Researcher: The target is the polymerase beta nucleotidyltransferase domain-containing protein from Akkermansia: MCGKSEHDGGERGLNDGLTAKVRSGIREILSQTPQIRKAVLFGSRALGTWKPASDIDLALEGEELDLSVLLTLQAHLTELNLPVEVDLIIRNRITNPDLEHHIHAYGKEWFSRSME

The starting nanobody, numbered sequentially like the target, is: EVQLVESGGGVVQPGGSLRLSCAASGFLIRFVFMYWYRQAAGIERELIASIFSRGFIDYVDSVKGRFTISRDNSENTMYLQMNSLRAEDTGLYYCAADLGVLFGRPDDKYYWGQGTLVTVSS

In silico complex, binder last:
Amino acid sequence: MCGKSEHDGGERGLNDGLTAKVRSGIREILSQTPQIRKAVLFGSRALGTWKPASDIDLALEGEELDLSVLLTLQAHLTELNLPVEVDLIIRNRITNPDLEHHIHAYGKEWFSRSME
Amino acid sequence: EVQLVESGGGVVQPGGSLRLSCAASGFLIRFVFMYWYRQAAGIERELIASIFSRGFIDYVDSVKGRFTISRDNSENTMYLQMNSLRAEDTGLYYCAADLGVLFGRPDDKYYWGQGTLVTVSS
């Protein structure tokens, strides 16, 4: 049977339905984007209600994030050839209170740049 | 220039189906929250569905199970599949986008389409 990777969940204690290889690939791209200070997983994968085809939803924090940065980041993420979409939003510009509450309550930090 | 253009409205019988489209230009829908609102005569415009991703979709109770919001990032288009239509679903249907996440101004408002009319004859 072609096509179905066994869902292994990655590291122990994580219930986001992703392998360590996928997380590492995404985290590497995030680390190479200096405008990103933090990245927080949200949506069904943060809640543990994911399905194999669920998107990977990331809320990005950083003072200099803008559309140009998002486009460049999306191009790099596309090159990973993931079987699901990675959705990006700039957290500090969110005006939808339900989304901000969800990220605050259930978000899982995936990436944080070193403190200064 | 930012534009939102709704289409797909029409006249249907109760129990019928329609599919609305909202074609966006001037921005990429994949980076923003998108919404469907409706407005019946004499009533305030009401939010009926929102989408950011497949993992973040919401509906008001009155349409749950009957309406399905979706998006196609490659066509930059949002959809509303409306099944089991009722007379109370009659109204103007608007798509809207929260562009504040892209333009960064706190006073940015939703951008709206012109609306598409849905009439459920009873």

Modeller: Every structure and binding effect here is computed by a prediction model, not measured.

Researcher: The first design changes the nanobody's F to W at position 33 and S to N at 53. F33 rests against target N96 and L99; S53 meets target D87 and hydrogen-bonds to D57.

Modeller: It is expected to be a much weaker binder, with no reliable placement on the target. Either larger side chain may crowd its neighbours. The starting sequence remains the baseline.

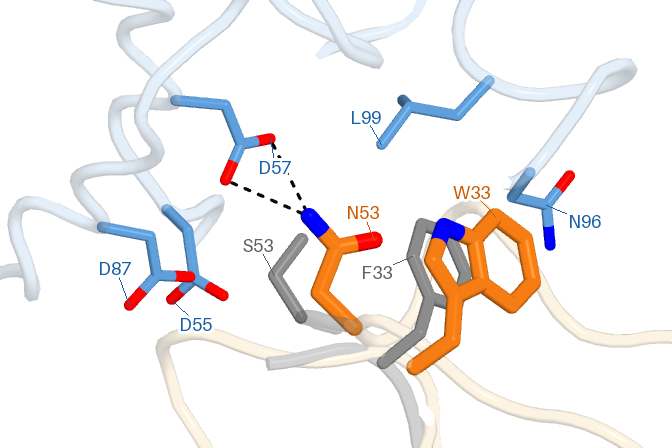
Substitutions S to N at 53 and F to W at 33 (old side chains gray, new orange), with target D57, D87, N96 and L99 in blue. Dashes in these pictures mark polar contacts in a single prediction; the text follows the consensus of the predictions, so the two can differ.

Researcher: What about R to Y at 54 and D to L at 98? R54 makes a backbone hydrogen bond with target D55, and binder D98 hydrogen-bonds to target T95.

Modeller: The pair is predicted to be strongly deleterious, leaving the binding geometry uncertain. Leucine cannot replace aspartate's side-chain hydrogen bonding, which may contribute.

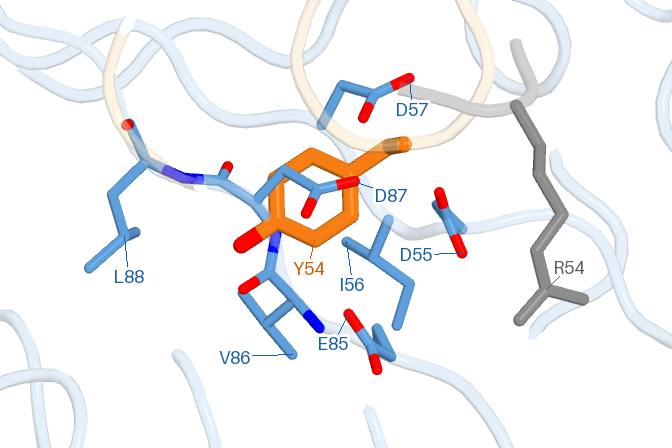
R to Y at 54, overlaid on the baseline pose, with target D55 and D57.

Researcher: And F to M at 33, F to L at 52 and V to Y at 101? On the target, F33 touches N96 and L99, F52 touches F42, D87 and I89, and V101 touches I89 and R93.

Modeller: This is far less likely to bind, by the model. No convincing complex forms; perhaps leucine covers too little surface, or tyrosine needs too much room.

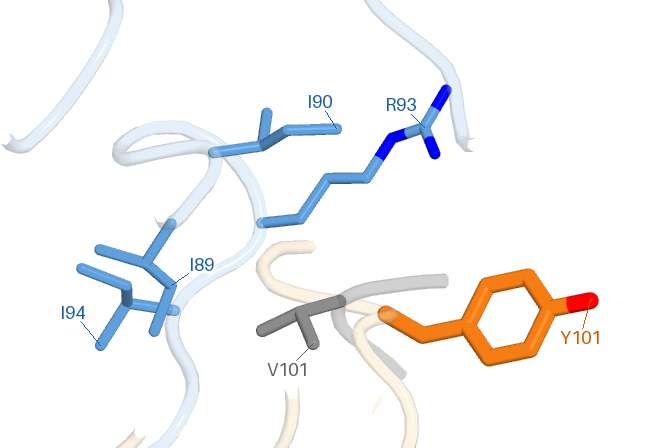
V to Y at 101, overlaid on the baseline pose, with target I89 and R93.

Researcher: G to E at 100 and G to W at 104? Both glycines graze target R93.

Modeller: Together they are expected to hurt badly, and no dependable pose emerges. The added bulk could distort CDR3, the third binding loop.

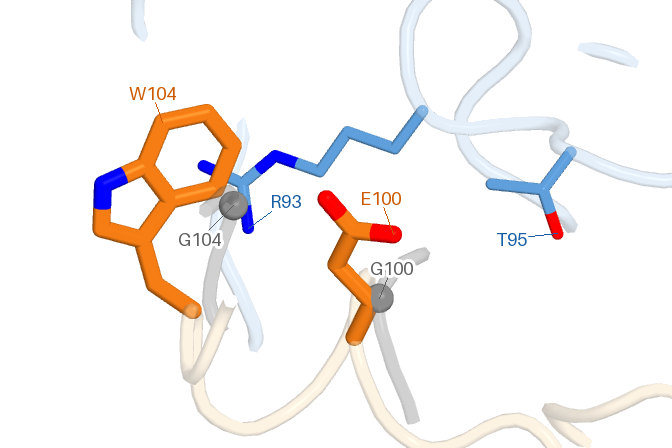
G to E at 100 and G to W at 104, with target R93 and T95.

Researcher: Y to H at 35, S to R at 53 and R to E at 54? Y35 brushes target N96, while S53 and R54 bond to target D57 and D55.

Modeller: These are expected to reduce affinity sharply. The pose is unresolved, but arginine may be too large and glutamate repelled by the target's aspartates.

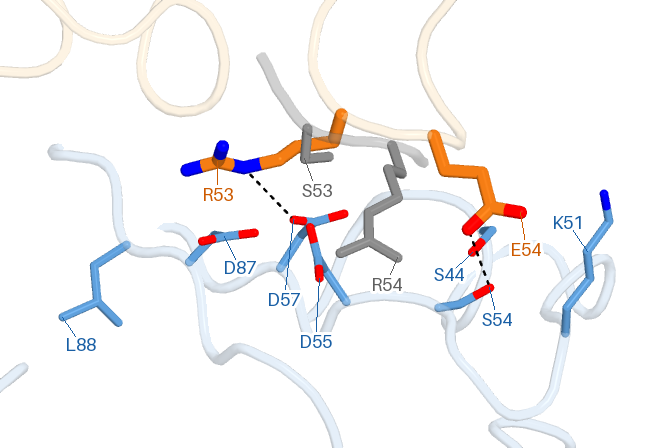
S to R at 53 and R to E at 54, with target D55, D57 and D87.

Researcher: L to R at 28, F to Y at 31, R to L at 54 and G to Q at 100? F31 nestles among target L67, L70, L71 and L88. R54 bonds to target D55; L28 and G100 skim target L71 and R93.

Modeller: The set is predicted to be highly deleterious, with no trustworthy placement. New polar groups may suit that leucine patch poorly.

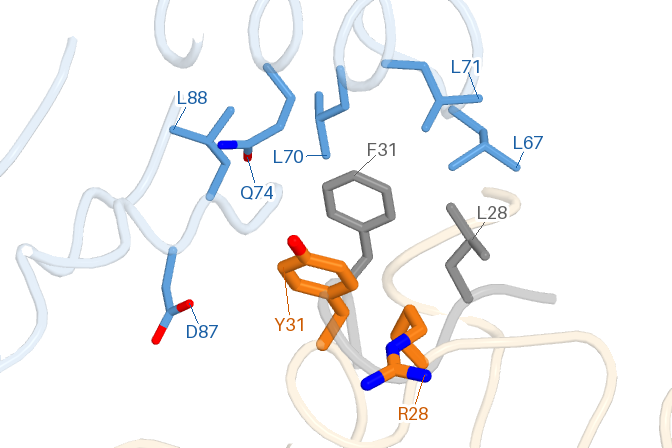
F to Y at 31 and L to R at 28, with target L67, L70, L71 and L88.

Researcher: Y to L at 35 and G to I at 100, where the originals lightly touch target N96 and R93?

Modeller: That is predicted to be neutral, so it is not kept. I100 meets target T95 and R54 leans on target D55, perhaps offsetting contacts lost at binder positions 35 and 56.

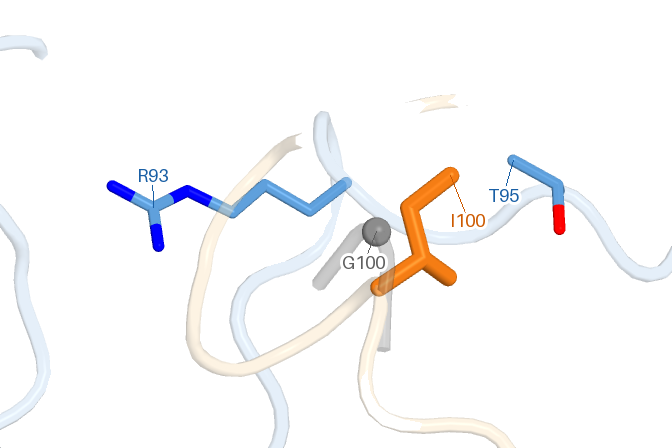
G to I at 100, with target R93 and T95.

Researcher: R to Y at 30 and F to Q at 56? R30 touches target Q74 and salt-bridges E85; F56 covers target F42, L99 and H102.

Modeller: By the model, this is much less likely to bind, and it finds no settled position. Losing either the charge pair or the aromatic packing could be responsible.

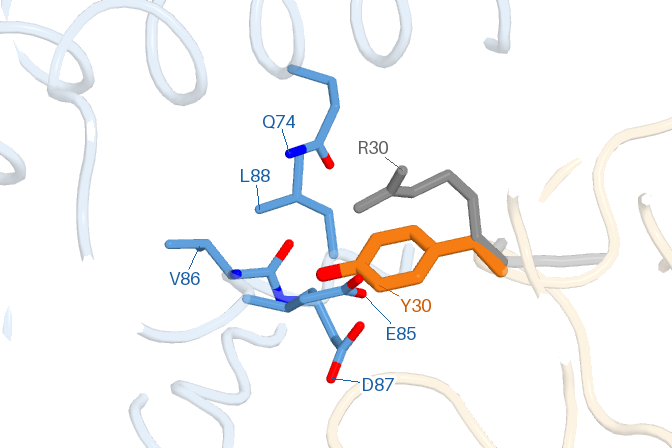
R to Y at 30, overlaid on the baseline pose, with target Q74 and E85.

Researcher: F to S at 33, Y to N at 35 and D to T at 98? The originals face target T95, N96 and L99.

Modeller: They are expected to hurt greatly. No clear pose results, possibly because the replacements leave this region underfilled.

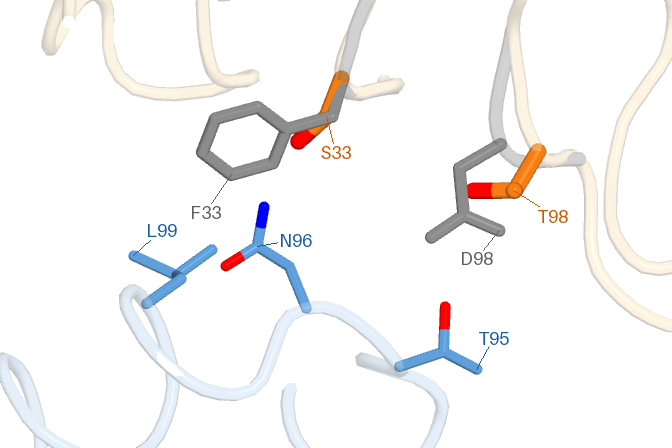
F to S at 33 and D to T at 98, overlaid on the baseline pose, with target T95, N96 and L99.

Researcher: L to P at 28 and G to P at 104? The old residues only skim target L71 and R93.

Modeller: This is expected to be a much stronger binder and becomes the baseline. P28 settles against target L67, although binder N73 loses its hydrogen bond to target E85. Proline restricts the backbone, so either substitution may hold its loop in a binding shape.

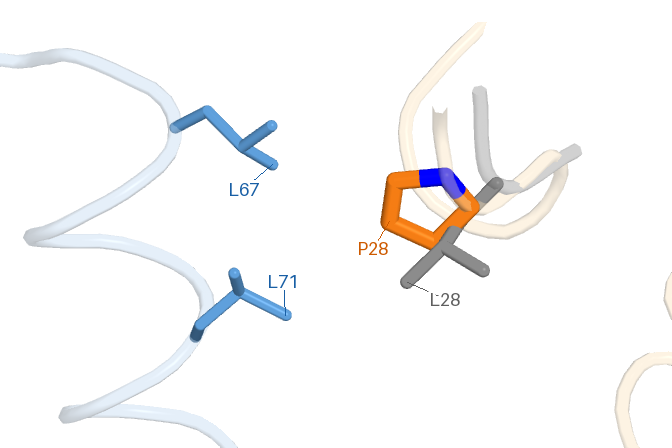
L to P at 28, with target L67 and L71.

Researcher: G to S at 55, D to T at 107 and Y to L at 110? None has a lasting target contact.

Modeller: The design is predicted to be neutral, and the baseline stays. S55 meets target G43 and S44 and hydrogen-bonds to D57, while R54 salt-bridges target D55. These contacts don't explain the flat result.

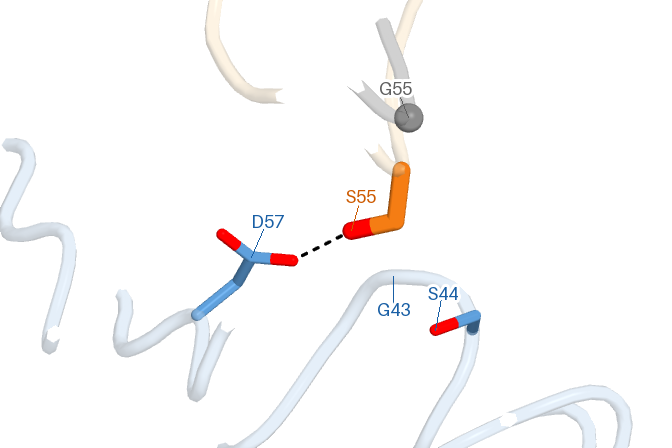
G to S at 55, with target G43, S44 and D57.

Researcher: G to S at 55 again, with G to K at 100, which grazes target R93?

Modeller: Affinity is expected to stay about level, so neither is kept. S55 and R54 gain similar contacts, and K100 only brushes target R93 and T95. The new polar bonds may merely repay the cost of displacing water.

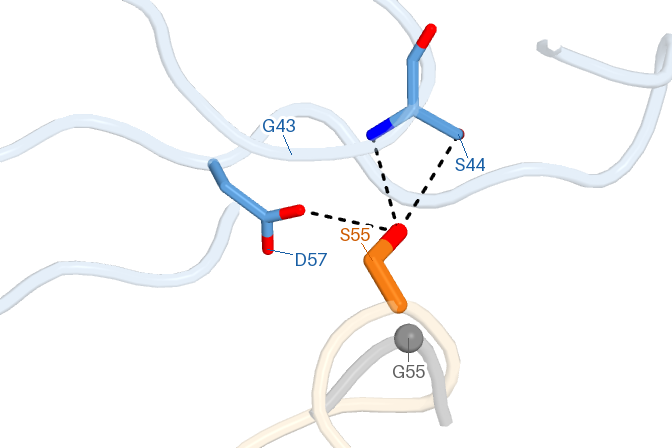
G to S at 55, beside target G43, S44 and D57.

Researcher: F to S at 31, L to W at 102 and P to I at 104? F31 covers the target's leucine patch, L102 contacts target L67 and R93, and P104 grazes that arginine.

Modeller: This is expected to reduce affinity severely, with no credible pose. Stripping the ring from the hydrophobic patch is one plausible cause.

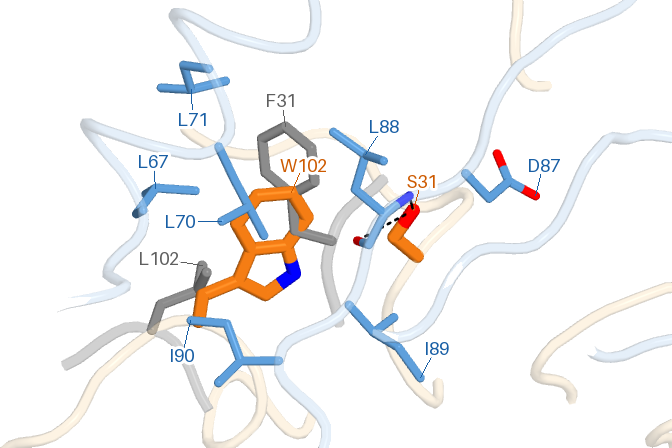
F to S at 31 and L to W at 102, with target L67, L70, L71 and L88.

Researcher: P to Y at 28, F to T at 56 and L to Y at 102? P28 and L102 lie against target L67; F56 meets target F42, G43, L99 and H102.

Modeller: It is expected to be a weaker binder. Y28 shifts to target L71 and T56 bonds to target D57, but Y102 lacks the backbone bond to target R93. Binder F31, F33 and F103 also lose contacts, suggesting a disturbed fit.

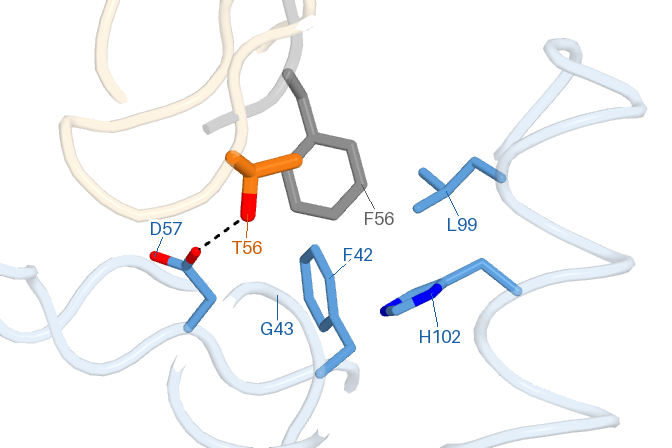
F to T at 56, with target F42, D57, L99 and H102.

Researcher: F to V at 33, R to S at 54 and G to S at 55? F33 rests on target N96 and L99, R54 now hardly reaches target D55, and G55 has no steady partner.

Modeller: These are expected to enhance affinity and join the baseline. V33 touches only lightly, but binder S54 hydrogen-bonds to target D55, and S55 to target S44. Since S55 appears in neutral designs too, the gain probably needs at least one of its companions.

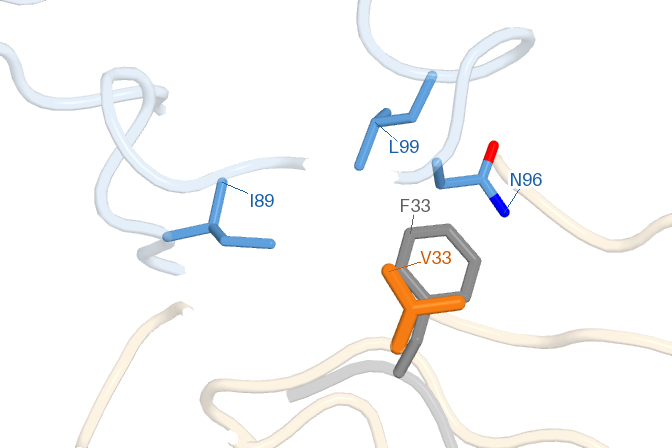
F to V at 33, with target I89, N96 and L99.

Researcher: D to K at 58, G to K at 100, P to L at 106 and D to T at 107? D58 sits near target D98 and G100 skims target R93; the others lack stable contacts.

Modeller: The combination is predicted to be beneficial and is carried forward. K58 just brushes target D98, and R30 gains a hydrogen bond to target Q74. Relief of charge repulsion is plausible, though no substitution is isolated.

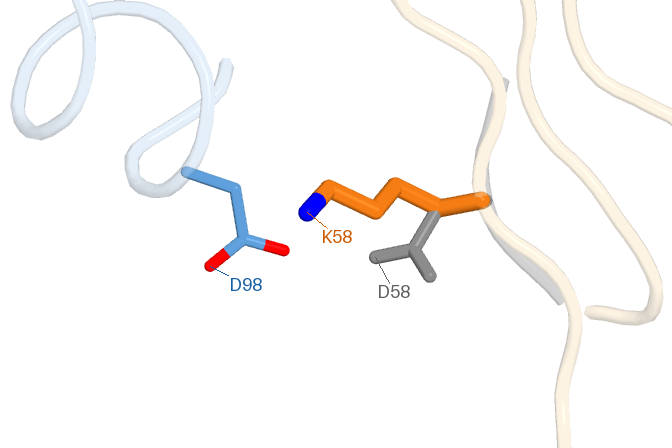
D to K at 58, with target D98.

Researcher: P to W at 28, F to S at 56, K to E at 100 and P to D at 104? P28 contacts target L67, F56 target D98 and L99, and the others target R93.

Modeller: This is far less likely to bind, by the model, and cannot be placed reliably. Both loop rigidity and hydrophobic packing may suffer.

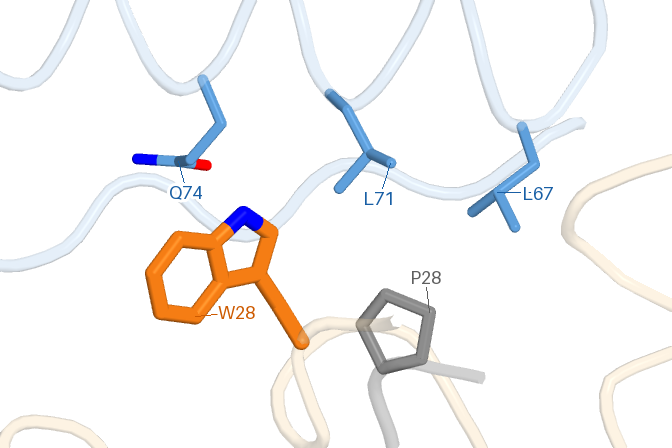
P to W at 28, with target L67, L71 and Q74.

Researcher: V to A at 33, S to R at 54 and V to T at 101? V33 skims target I89, N96 and L99; binder S54 and V101 bond to target D55 and R93.

Modeller: They are expected to hurt. R54 salt-bridges target D55 and T101 adds target I94, but S55 loses a hydrogen bond to target S44 and A33 grazes only target I89. Those losses may outweigh the gains.

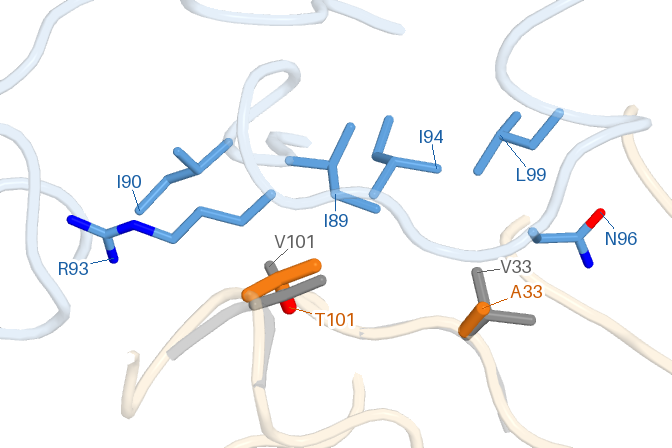
V to T at 101 and V to A at 33, with target I89, R93, I94 and N96.

Researcher: V to F at 33, S to D at 54 and Y to Q at 110? V33 and S54 start with those same contacts, and Y110 with no steady one.

Modeller: This is predicted to be deleterious. F33 regains its packing and K58 salt-bridges target D98, but F52 loses target L88. D54 sits near target D55 and D57, so repulsion may contribute.

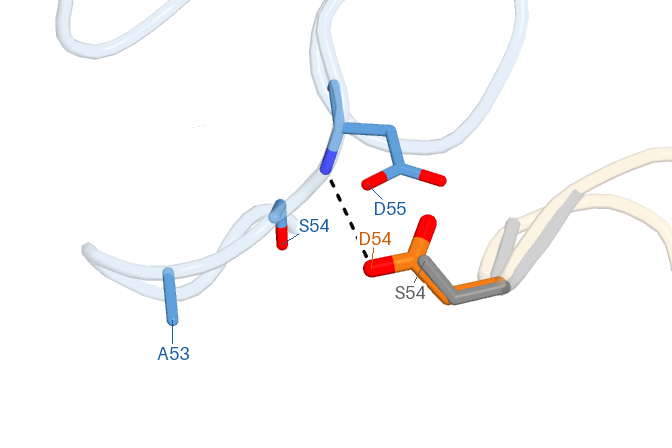
S to D at binder position 54, with target A53, S54 and D55.

Researcher: Which design comes out best?

Modeller: The one carrying P28, V33, S54, S55, K58, K100, P104, L106 and T107. It has a confidently predicted interface and is expected to be a much stronger binder than the start: EVQLVESGGGVVQPGGSLRLSCAASGFPIRFVVMYWYRQAAGIERELIASIFSSSFIKYVDSVKGRFTISRDNSENTMYLQMNSLRAEDTGLYYCAADLKVLFPRLTDKYYWGQGTLVTVSS

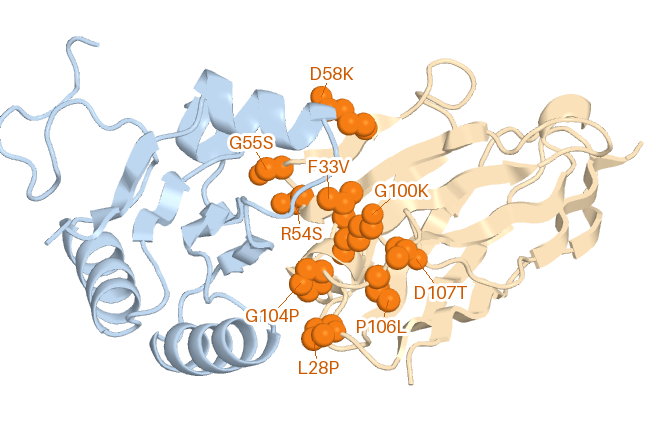
The final complex, with the target pale blue, the binder pale orange and substituted side chains as orange spheres.

Researcher: What does this target want from a binder?

Modeller: The predictions favor hydrophobic side chains at binder positions 28, 31, 102 and 103 against the leucine patch around target L67. They also retain aromatic F52 against target F42 and I89, and F56 against target L99.

The target's acids are met by hydrogen-bond donors and positive charges: binder S53 and S54 pair with target D57 and D55, and binder R30 and R71 with target E85 and D87. Binder S55, D98 and V101 add bonds to target S44, T95 and R93. The largest predicted gain comes from prolines at 28 and 104 together.

The predictions disfavor acidic residues at binder 54 and perhaps 58, polar replacements for F31 or F56, and extra bulk at 53 or 102. Because the substitutions come in groups, each single-position preference remains an inference.